Q: The target is an SRPBCC family protein from Chitinolyticbacter: MTTEAQQSDRIERSIVINASRDKVWRSLTHAETFGTWFGAELAGQVFEPGRRVRGRIAICGFEHVFFDVVVDRIEPQQRFSFHWHPYPVDPKVDYTLEQPTRVEFTLADAPDSATLLKVVESGFDGVPPHRRFEAFRMNNQGWQAQLLNISNYAQQQ

The starting binder is a nanobody, numbered sequentially along its chain: QVQLQESGGGLVQAGGSLRLSCAASGTGSGDGFMGWYRQAPGKEREFVATISREGITFYADSVKGRFTISRDNAKNTVYLQMNSLKPEDTAVYYCAVFYFLASTVSYWGQGTQVTVSS

The two are predicted to dock like this:
């Protein structure tokens, strides 16, 4: 078990979205809208600081897995963050017993009235060693795909 | 970009066996779930089986006990051993890479035909 021992504590990804800050912000912070591009059933949920938000993952074969976060910060059109447990795919594990990672979205202006969206997930050093590297690898690729998803969604709205 | 190359399809009599293989290449191809979906004529593509790098598996109910998914990480290859084949297993079988966090399958193979005759 010597491979992967030196993984980073954080993932950082960004994308320039050809949409206004307001459109990108609404796509991030309205829970049902978030669920639409992210792939989680979040109808009837509300993101508020300190609130737990939970919804089934919409992908066939993963119906026992949930998007399950506690919202940390909502700073209008600047920052949205929550914490969760990365890669929670084993139905026999109570992931709430582990140290969470934190996900933070930030928005900035980009040329031509576009928006720079950055996501940072941090705290992988606190994930149990036996699953840390798989959780990091999975989410590293997953955030790249999800930034494309929100970009496509926001540009079409 | 990830590329997926399937092999092992063919014609087999009911009750027979086939083994499908899918070799993946490209950056990040080994980091996700690798799996199989299938599409019969006139039907939507449906989930069959998937396996993570560390060996966590999920199967569709229709194939449990008959199909076994496995993975060789050194070769970046996923296998589907299909036993006790039935005519309703006839479909094009697609290799797939899925990164859990994403909302959809990220990469698809070209498909390989499996035909089960009665």
């Amino acid at each position: 078990m010597t491979t992967e021992a030196q993984q980073s504590d954080r993932i950082e990804r960004s994308i320039v979205i050809n949409a206004s800050r307001d459109k990108v912000w609404r796509s991030l912070t309205h829970a049902e809208t978030f669920g639409t591009w992210f792939g989680a059933e979040l109808a009837g949920q509300v993101f508020e600081p300190g609130r737990r938000v939970r919804g089934r993952i919409a992908i066939c074969g993963f119906e026992h897995v949930f998007f399950d976060v506690v919202v940390d910060r909502i700073e209008p059109q600047q920052r949205f963050s929550f914490h969760w447990h990365p890669y929670p795919v084993d139905p026999k594990v109570d992931y709430t017993l582990e140290q969470p990672t934190r996900v933070e979205f930030t928005l900035a202006d980009a040329p031509d009235s576009a928006t720079l969206l950055k996501v940072v997930e941090s705290g992988f050093d606190g994930v149990p060693p036996h699953r840390r590297f798989e959780a990091f690898r999975m989410n590293n690729q997953g955030w790249q795909a999800q930034l494309l998803n929100i970009s496509n969604y926001a540009q079409q709205q | 970009q990830v590329q997926l190359q399937e092999s092992g399809g063919g014609l087999v009599q009911a009750g027979g066996s086939l083994r499908l293989s899918c070799a993946a290449s490209g950056t990040g191809s080994g980091d996700g779930f690798m799996g199989w979906y299938r599409q019969a004529p006139g039907k939507e593509r449906e989930f069959v089986a998937t396996i993570s790098r560390e060996g966590i598996t999920f199967y569709a109910d229709s194939v449990k006990g008959r199909f076994t998914i496995s993975r060789d990480n050194a070769k970046n290859t996923v296998y589907l051993q299909m036993n006790s084949l039935k005519p309703e297993d006839t479909a094009v079988y697609y290799c797939a890479v899925f990164y859990f966090l994403a909302s959809t399958v990220s990469y698809w193979g070209q498909g390989t035909q499996v035909t089960v005759s009665s």

A: All structures and binding effects here are computed predictions, not measurements.

Q: Characterise the binding outcome of G28N/Y99S/T104W. In CDR1, Gly28 grazes target Gln141; in CDR3, Tyr99 packs against that same glutamine and Thr104 brushes target Ile59.

A: Predicted binding is impaired, so the starting design remains the baseline. Asn28 finds no lasting partner, Ser99 only skims target Met138 and Gln141, and Trp104 just reaches target Asn149. Binder Asp31 also loses its salt bridge to target Arg137. Losing that bridge and the tyrosine ring may both contribute.

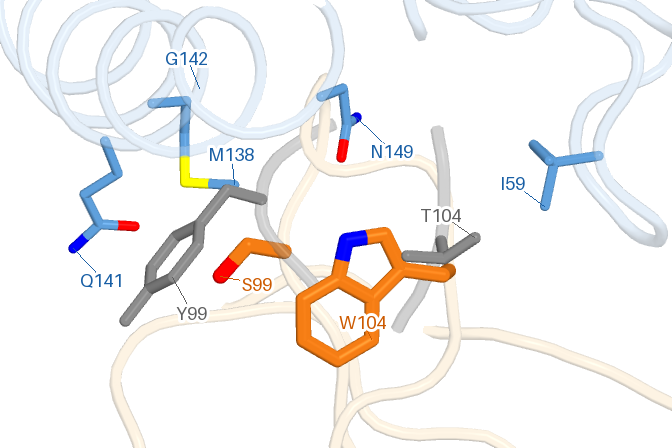
Y99S and T104W near target Ile59, Gln141 and Asn149, with old side chains gray, new ones orange and target residues blue. In every panel, a dashed line is a polar contact in that particular model; the text counts only contacts that most of the models share.

Q: Would you expect F58Y/L101G/S103A to destabilise the complex? CDR2's Phe58 rests on target Phe62 and His64. In CDR3, Leu101 nestles among target Phe38, Trp84, Asn139, Gly142 and Trp143, and Ser103 hydrogen-bonds to target Asn149.

A: No, stability likely stays about the same, and the baseline stands. Gly101 keeps only a backbone hydrogen bond to target Gln146. Tyr58 adds hydrogen bonds to target His64 and the Val89 backbone, while Ala103 pairs backbones with target Phe38, perhaps offsetting the lost packing.

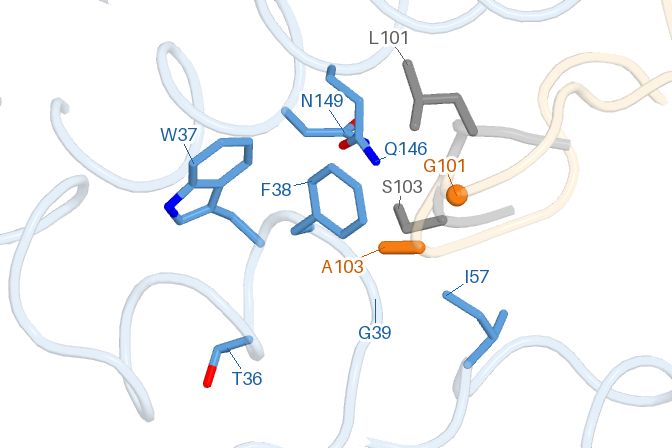
L101G and S103A beside target Phe38, Gln146 and Asn149.

Q: Tell me what D31T/L101A/A102V does to affinity. CDR1's Asp31 forms a salt bridge with target Arg137 and a hydrogen bond with Gln141. Leu101 sits by target Trp84 and Trp143, and Ala102 lightly touches target Ala145 and its surroundings.

A: It lowers predicted affinity sharply. Thr31 offers only a backbone hydrogen bond to target Arg137, Ala101 retains packing with just target Phe38 and Gly142, and Val102 meets target Ala145. Since an earlier mutant tolerates glycine at 101, the lost charge is a plausible cause, though it isn't isolated.

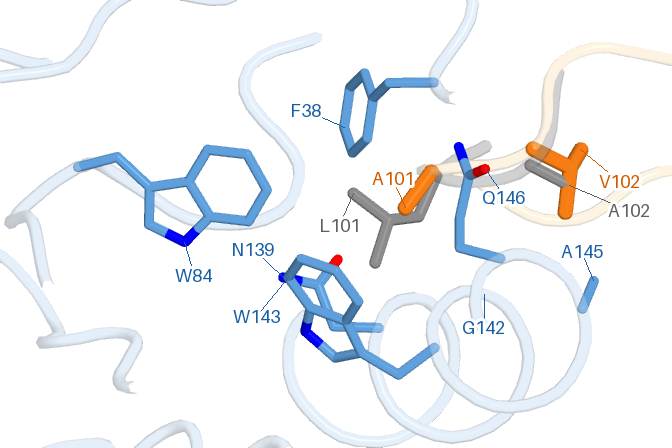
L101A and A102V among target Phe38, Trp84, Gly142 and Ala145.

Q: How would you characterise binding with Y99T alone, replacing the ring that lies against target Gln141?

A: Modelled binding is impaired. Thr99 still packs against that glutamine, but binder Asp31 loses packing with target Arg137, and binder Arg53 and Glu54 with target Glu134. The broad ring may help seat the neighbouring loops against this target helix.

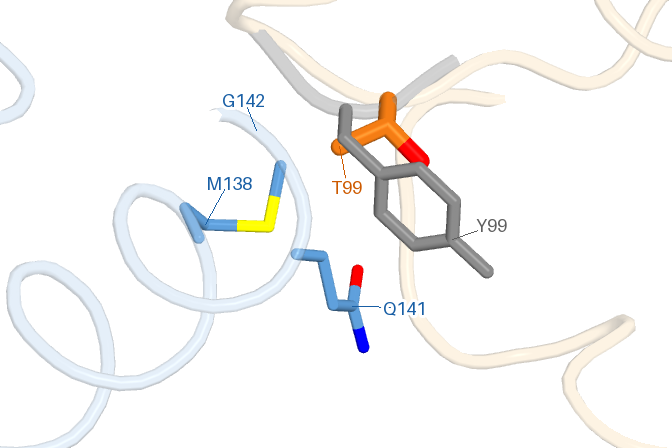
Y99T next to target Met138, Gln141 and Gly142.

Q: Would D31W/S52I/R53Y destabilise the complex? Asp31 pairs with target Arg137; in CDR2, Ser52 grazes target Tyr87 and Arg53 forms a salt bridge with target Glu134.

A: Yes, the complex is likely severely destabilised. The mutant has no reliable predicted placement, so its contacts are unknown. Exchanging both salt-bridging residues for bulky, neutral rings plausibly removes the charge match with the target.

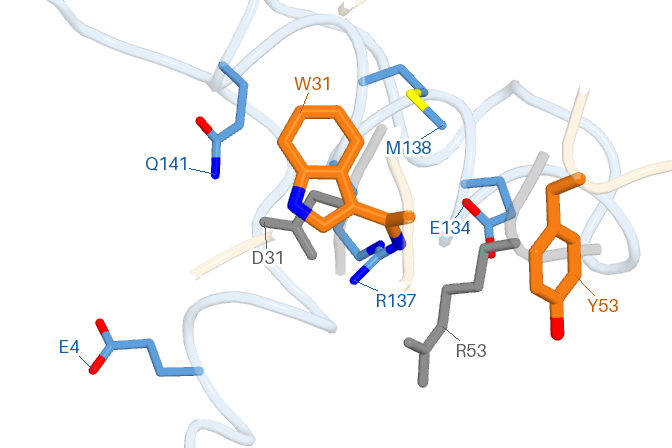
D31W and R53Y with target Glu134, Arg137 and Gln141.

Q: What does F58N do to affinity, taking the ring off target Phe62 and His64?

A: It leaves predicted affinity essentially unchanged, and the baseline stays. Asn58 only brushes target Gly61 and Phe62, while binder Phe47 gains packing with target Cys60, and binder Tyr99 with target Met138 and Gly142. The ring at 58 appears dispensable.

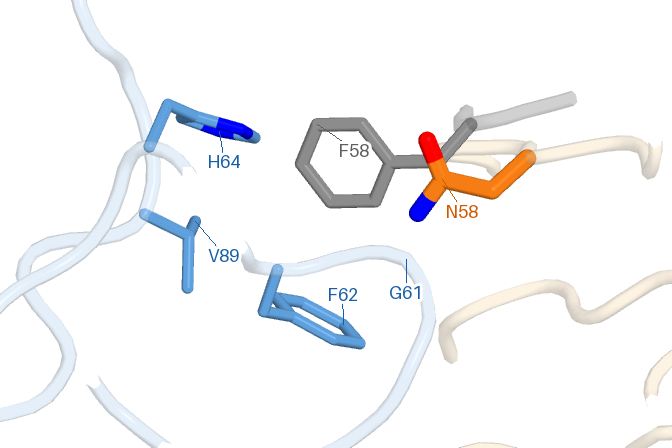
F58N beside target Gly61, Phe62 and His64.

Q: Characterise the outcome of F100G. This CDR3 phenylalanine touches target Ile57, Phe62, Val65, Tyr87, Pro88, Val89 and Met138.

A: Predicted binding is about unchanged, so glycine isn't adopted. Gly100 merely skims target Met138 and Asn139, while binder Phe33 picks up target Val89 and binder Leu101 shifts toward target Ile57. That hardly explains the tolerance, but a residue with many contacts need not be essential.

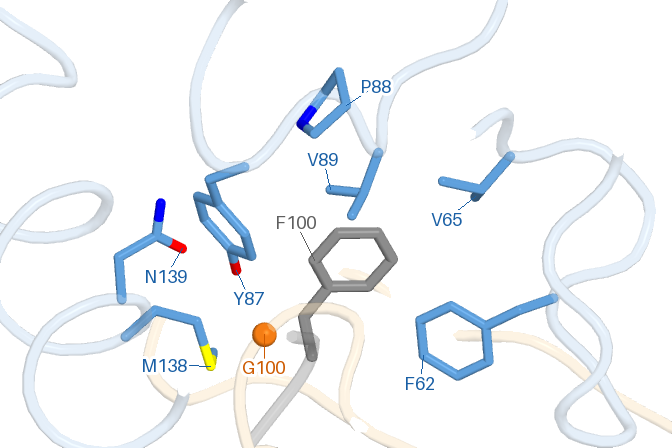
F100G amid target Phe62, Tyr87, Val89 and Met138.

Q: Would you expect S52R/I56V/F58R, all in CDR2, to destabilise the complex? Ser52 and Ile56 lightly touch target Tyr87, Ile56 also grazes Val89, and Phe58 covers target Phe62 and His64.

A: Yes, a large loss of stability is predicted. Arg52 meets target Val89, Val56 holds no consistent contact, and Arg58 hydrogen-bonds to the backbone of target Gly61. Binder Glu54 loses its hydrogen bond to target Tyr87. Long, charged side chains may suit this largely nonpolar patch poorly, though no single replacement can be blamed.

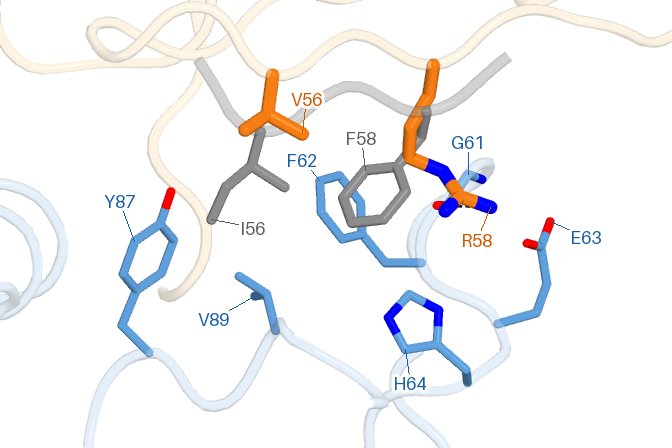
F58R and I56V near target Gly61, Phe62, Tyr87 and Val89.

Q: Tell me what F33Y does to affinity. CDR1's Phe33 sits against target Phe62, Tyr87 and Met138.

A: It lowers predicted affinity. Tyr33 keeps those partners and adds a hydrogen bond to target Tyr87. However, binder Arg53 loses its salt bridge to target Glu134, while binder Glu54 gains one with target Arg137. Accommodating the hydroxyl may force a less favourable CDR2 arrangement.

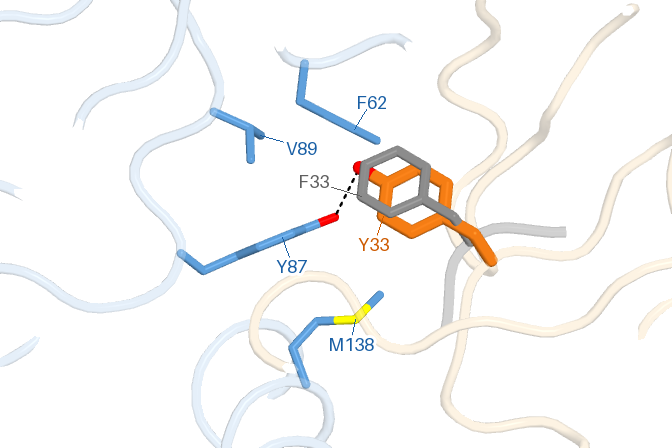
F33Y against target Phe62, Tyr87 and Met138.

Q: Characterise binding with G28Y/F100H/L101F. Gly28 skims target Gln141, Phe100 occupies the patch around target Phe62 and Tyr87, and Leu101 lies by target Trp84.

A: Predicted binding is impaired, and the binder shifts position. His100 moves to target Met138, Gln141 and Gly142, Phe101 turns to target Ile57, Ile59 and Phe62, and Tyr28 finds no stable partner. Binder Asp31 lets go of target Gln141. The new CDR3 rings may not fit the original arrangement.

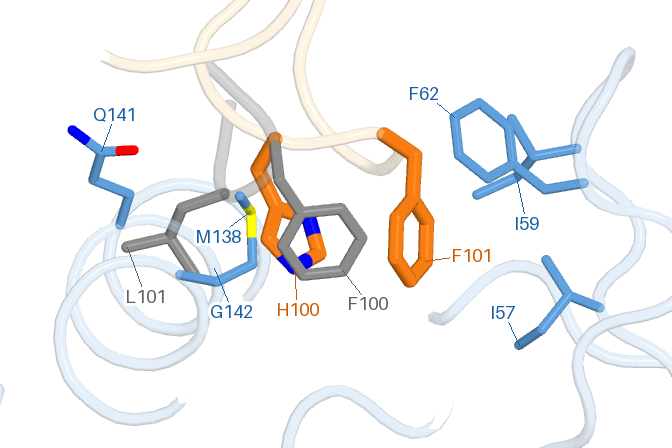
F100H and L101F near target Ile59, Phe62, Met138 and Gln141, with the old binder laid onto the new pose.

Q: Would R53N destabilise the complex? Arg53 bridges to target Glu134, but also lies close to the like charge of target Arg137.

A: Yes, the complex is likely destabilised. Asn53 still touches target Glu134 but cannot form a salt bridge. That attraction seems to outweigh any repulsion from the target's arginine.

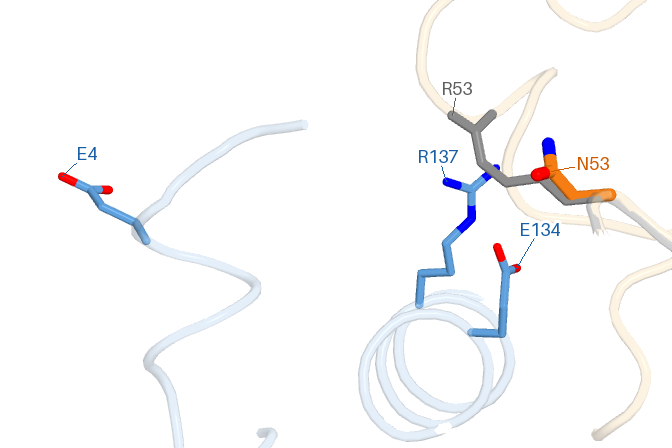
R53N beside target Glu134 and Arg137.

Q: What does F98A/F100L/S103G, all in CDR3, do to affinity? Phe98 leans on target Ile59 and Phe62, Phe100 spans the patch from target Ile57 to Met138, and Ser103 hydrogen-bonds to target Asn149.

A: It raises predicted affinity, and this mutant becomes the baseline. Leu100 keeps target Phe62, Val65, Tyr87 and Met138, while Ala98 and Gly103 touch the target only lightly. Framework Tyr37 now packs against target Cys60 and hydrogen-bonds to its backbone. A slimmer CDR3 may let the surfaces settle together, but credit belongs to the set.

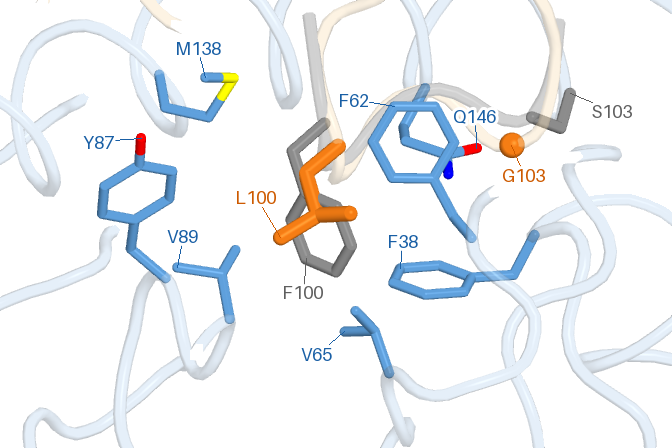
F100L and S103G among target Phe38, Phe62, Tyr87 and Met138.

Q: Characterise the outcome of L100P on this baseline, where Leu100 contacts target Phe62, Val65, Tyr87 and Met138.

A: Computed binding is roughly unchanged, so leucine stays. Pro100 packs against target Phe62, Val89 and Met138, while binder Leu101 loses target Gly142 and Trp143. As with glycine earlier, position 100 seems tolerant of a smaller residue.

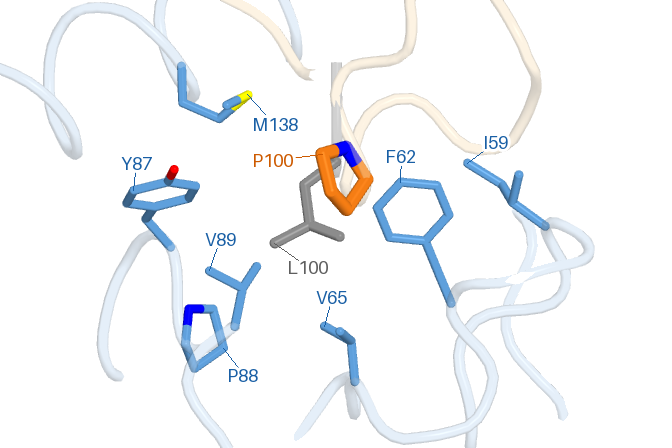
L100P near target Phe62, Val89 and Met138.

Q: Would you expect G103F to destabilise the complex? Gly103 lies just within reach of target Phe38, Gly39, Ile59 and Gln146.

A: Yes, the complex is likely destabilised. Phe103 packs against target Phe38, Gly39 and Ile57, but binder Tyr37 loses its packing with target Cys60, and binder Ala102 its backbone hydrogen bond to target Asn149. The ring may prop apart surfaces that glycine lets approach.

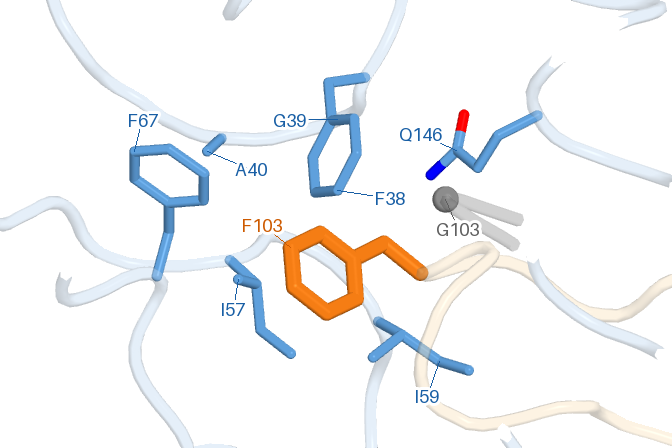
G103F against target Phe38, Gly39 and Ile57.

Q: Tell me what E54F does to affinity. CDR2's Glu54 hydrogen-bonds to target Tyr87 and sits close to the like charge of target Glu134.

A: It lowers predicted affinity. Phe54 rests on target Glu134, the hydrogen bond to Tyr87 disappears, and binder Arg53 loses its salt bridge. Those losses probably cost more than removing the repulsion gains.

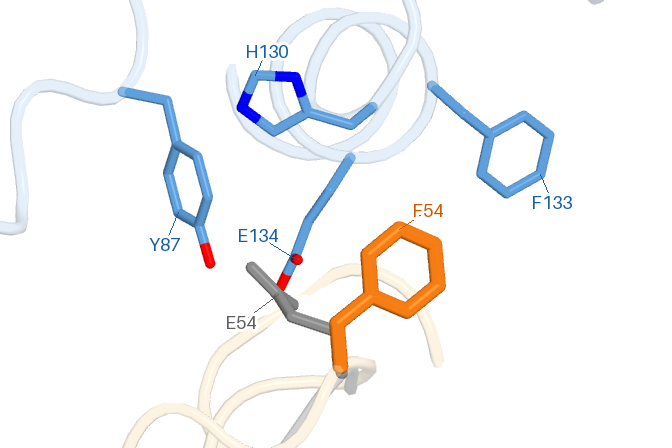
E54F beside target Tyr87 and Glu134.

Q: Characterise the binding outcome of L101N. Leu101 packs among target Phe38, Trp84, Asn139, Gly142 and Trp143, with its backbone hydrogen-bonded to target Gln146.

A: Predicted binding improves, making this the baseline. Asn101 keeps target Trp84, Asn139, Gly142 and the Gln146 bond, and adds a hydrogen bond to the backbone of target Asn139. Despite its aromatic lining, the pocket offers a polar partner that an amide can use and leucine's side chain cannot, which likely explains the gain.

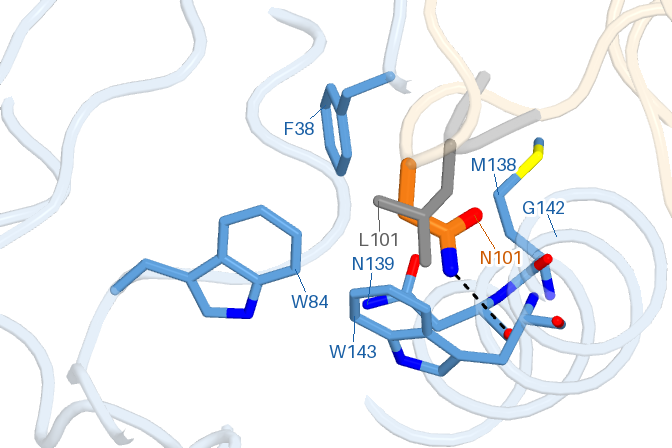
L101N among target Trp84, Asn139, Gly142 and Trp143.

Q: Would Y99I destabilise the complex? Tyr99 now lies across target Met138, Gln141 and Gly142.

A: Yes, the complex is likely destabilised, so tyrosine stays. Ile99 keeps target Met138 and Gln141 but misses Gly142, and binder Asn101 loses its hydrogen bond to target Asn139. As with threonine, a shorter, branched side chain seems a poor substitute for the flat ring.

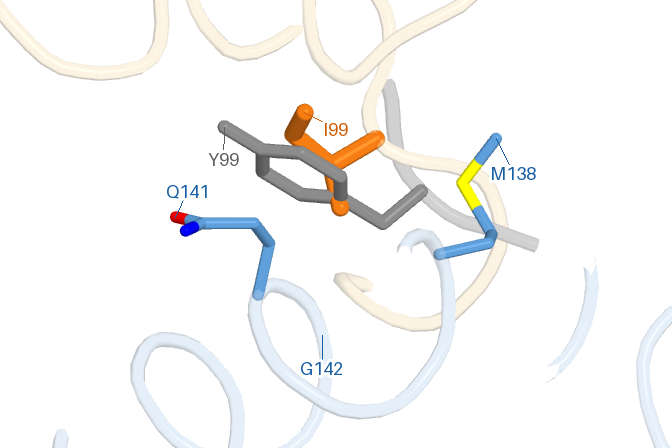
Y99I beside target Met138, Gln141 and Gly142.

Q: Which design is best overall?

A: The one carrying F98A/F100L/L101N/S103G, which has a confidently modelled interface and is predicted to bind far better than the start: QVQLQESGGGLVQAGGSLRLSCAASGTGSGDGFMGWYRQAPGKEREFVATISREGITFYADSVKGRFTISRDNAKNTVYLQMNSLKPEDTAVYYCAVAYLNAGTVSYWGQGTQVTVSS

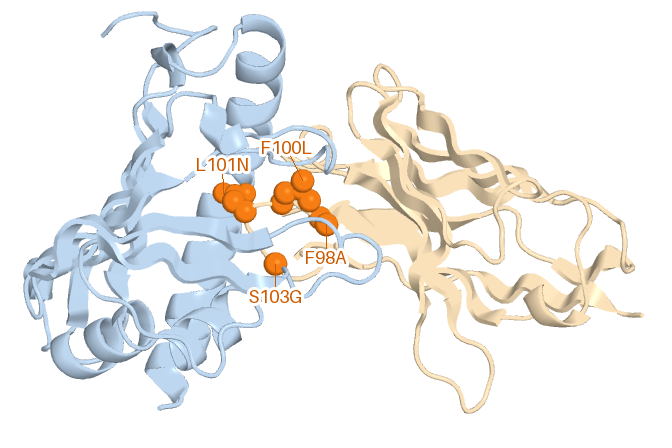
The whole final complex, with the target pale blue, the binder pale orange and side chains that differ from the start as orange spheres.

Q: What does this target want from a binder?

A: The predictions favour matched charges along the target helix, with binder Arg53 facing target Glu134 and binder Asp31 facing target Arg137, although Asp31 is only ever replaced alongside other residues. They also favour binder Glu54 bonding to target Tyr87, binder Phe33 on the patch around target Phe62, and binder Tyr99 lying across target Met138, Gln141 and Gly142.

Further along CDR3, they favour compact residues: asparagine at 101 to reach the backbone of target Asn139, and the combination of Ala98, Leu100 and Gly103. In the best design, Gly103 makes backbone hydrogen bonds with target Phe38, Ala58 and Ile59. Binder positions 58 and 100 tolerate some smaller residues.

They disfavour losing the salt bridges, shrinking binder residue 99, adding a hydroxyl at 33, placing phenylalanine at 54 or 103 and, less certainly, putting arginines at 52 and 58. An added contact can coincide with weaker predicted binding when it disturbs those already in place.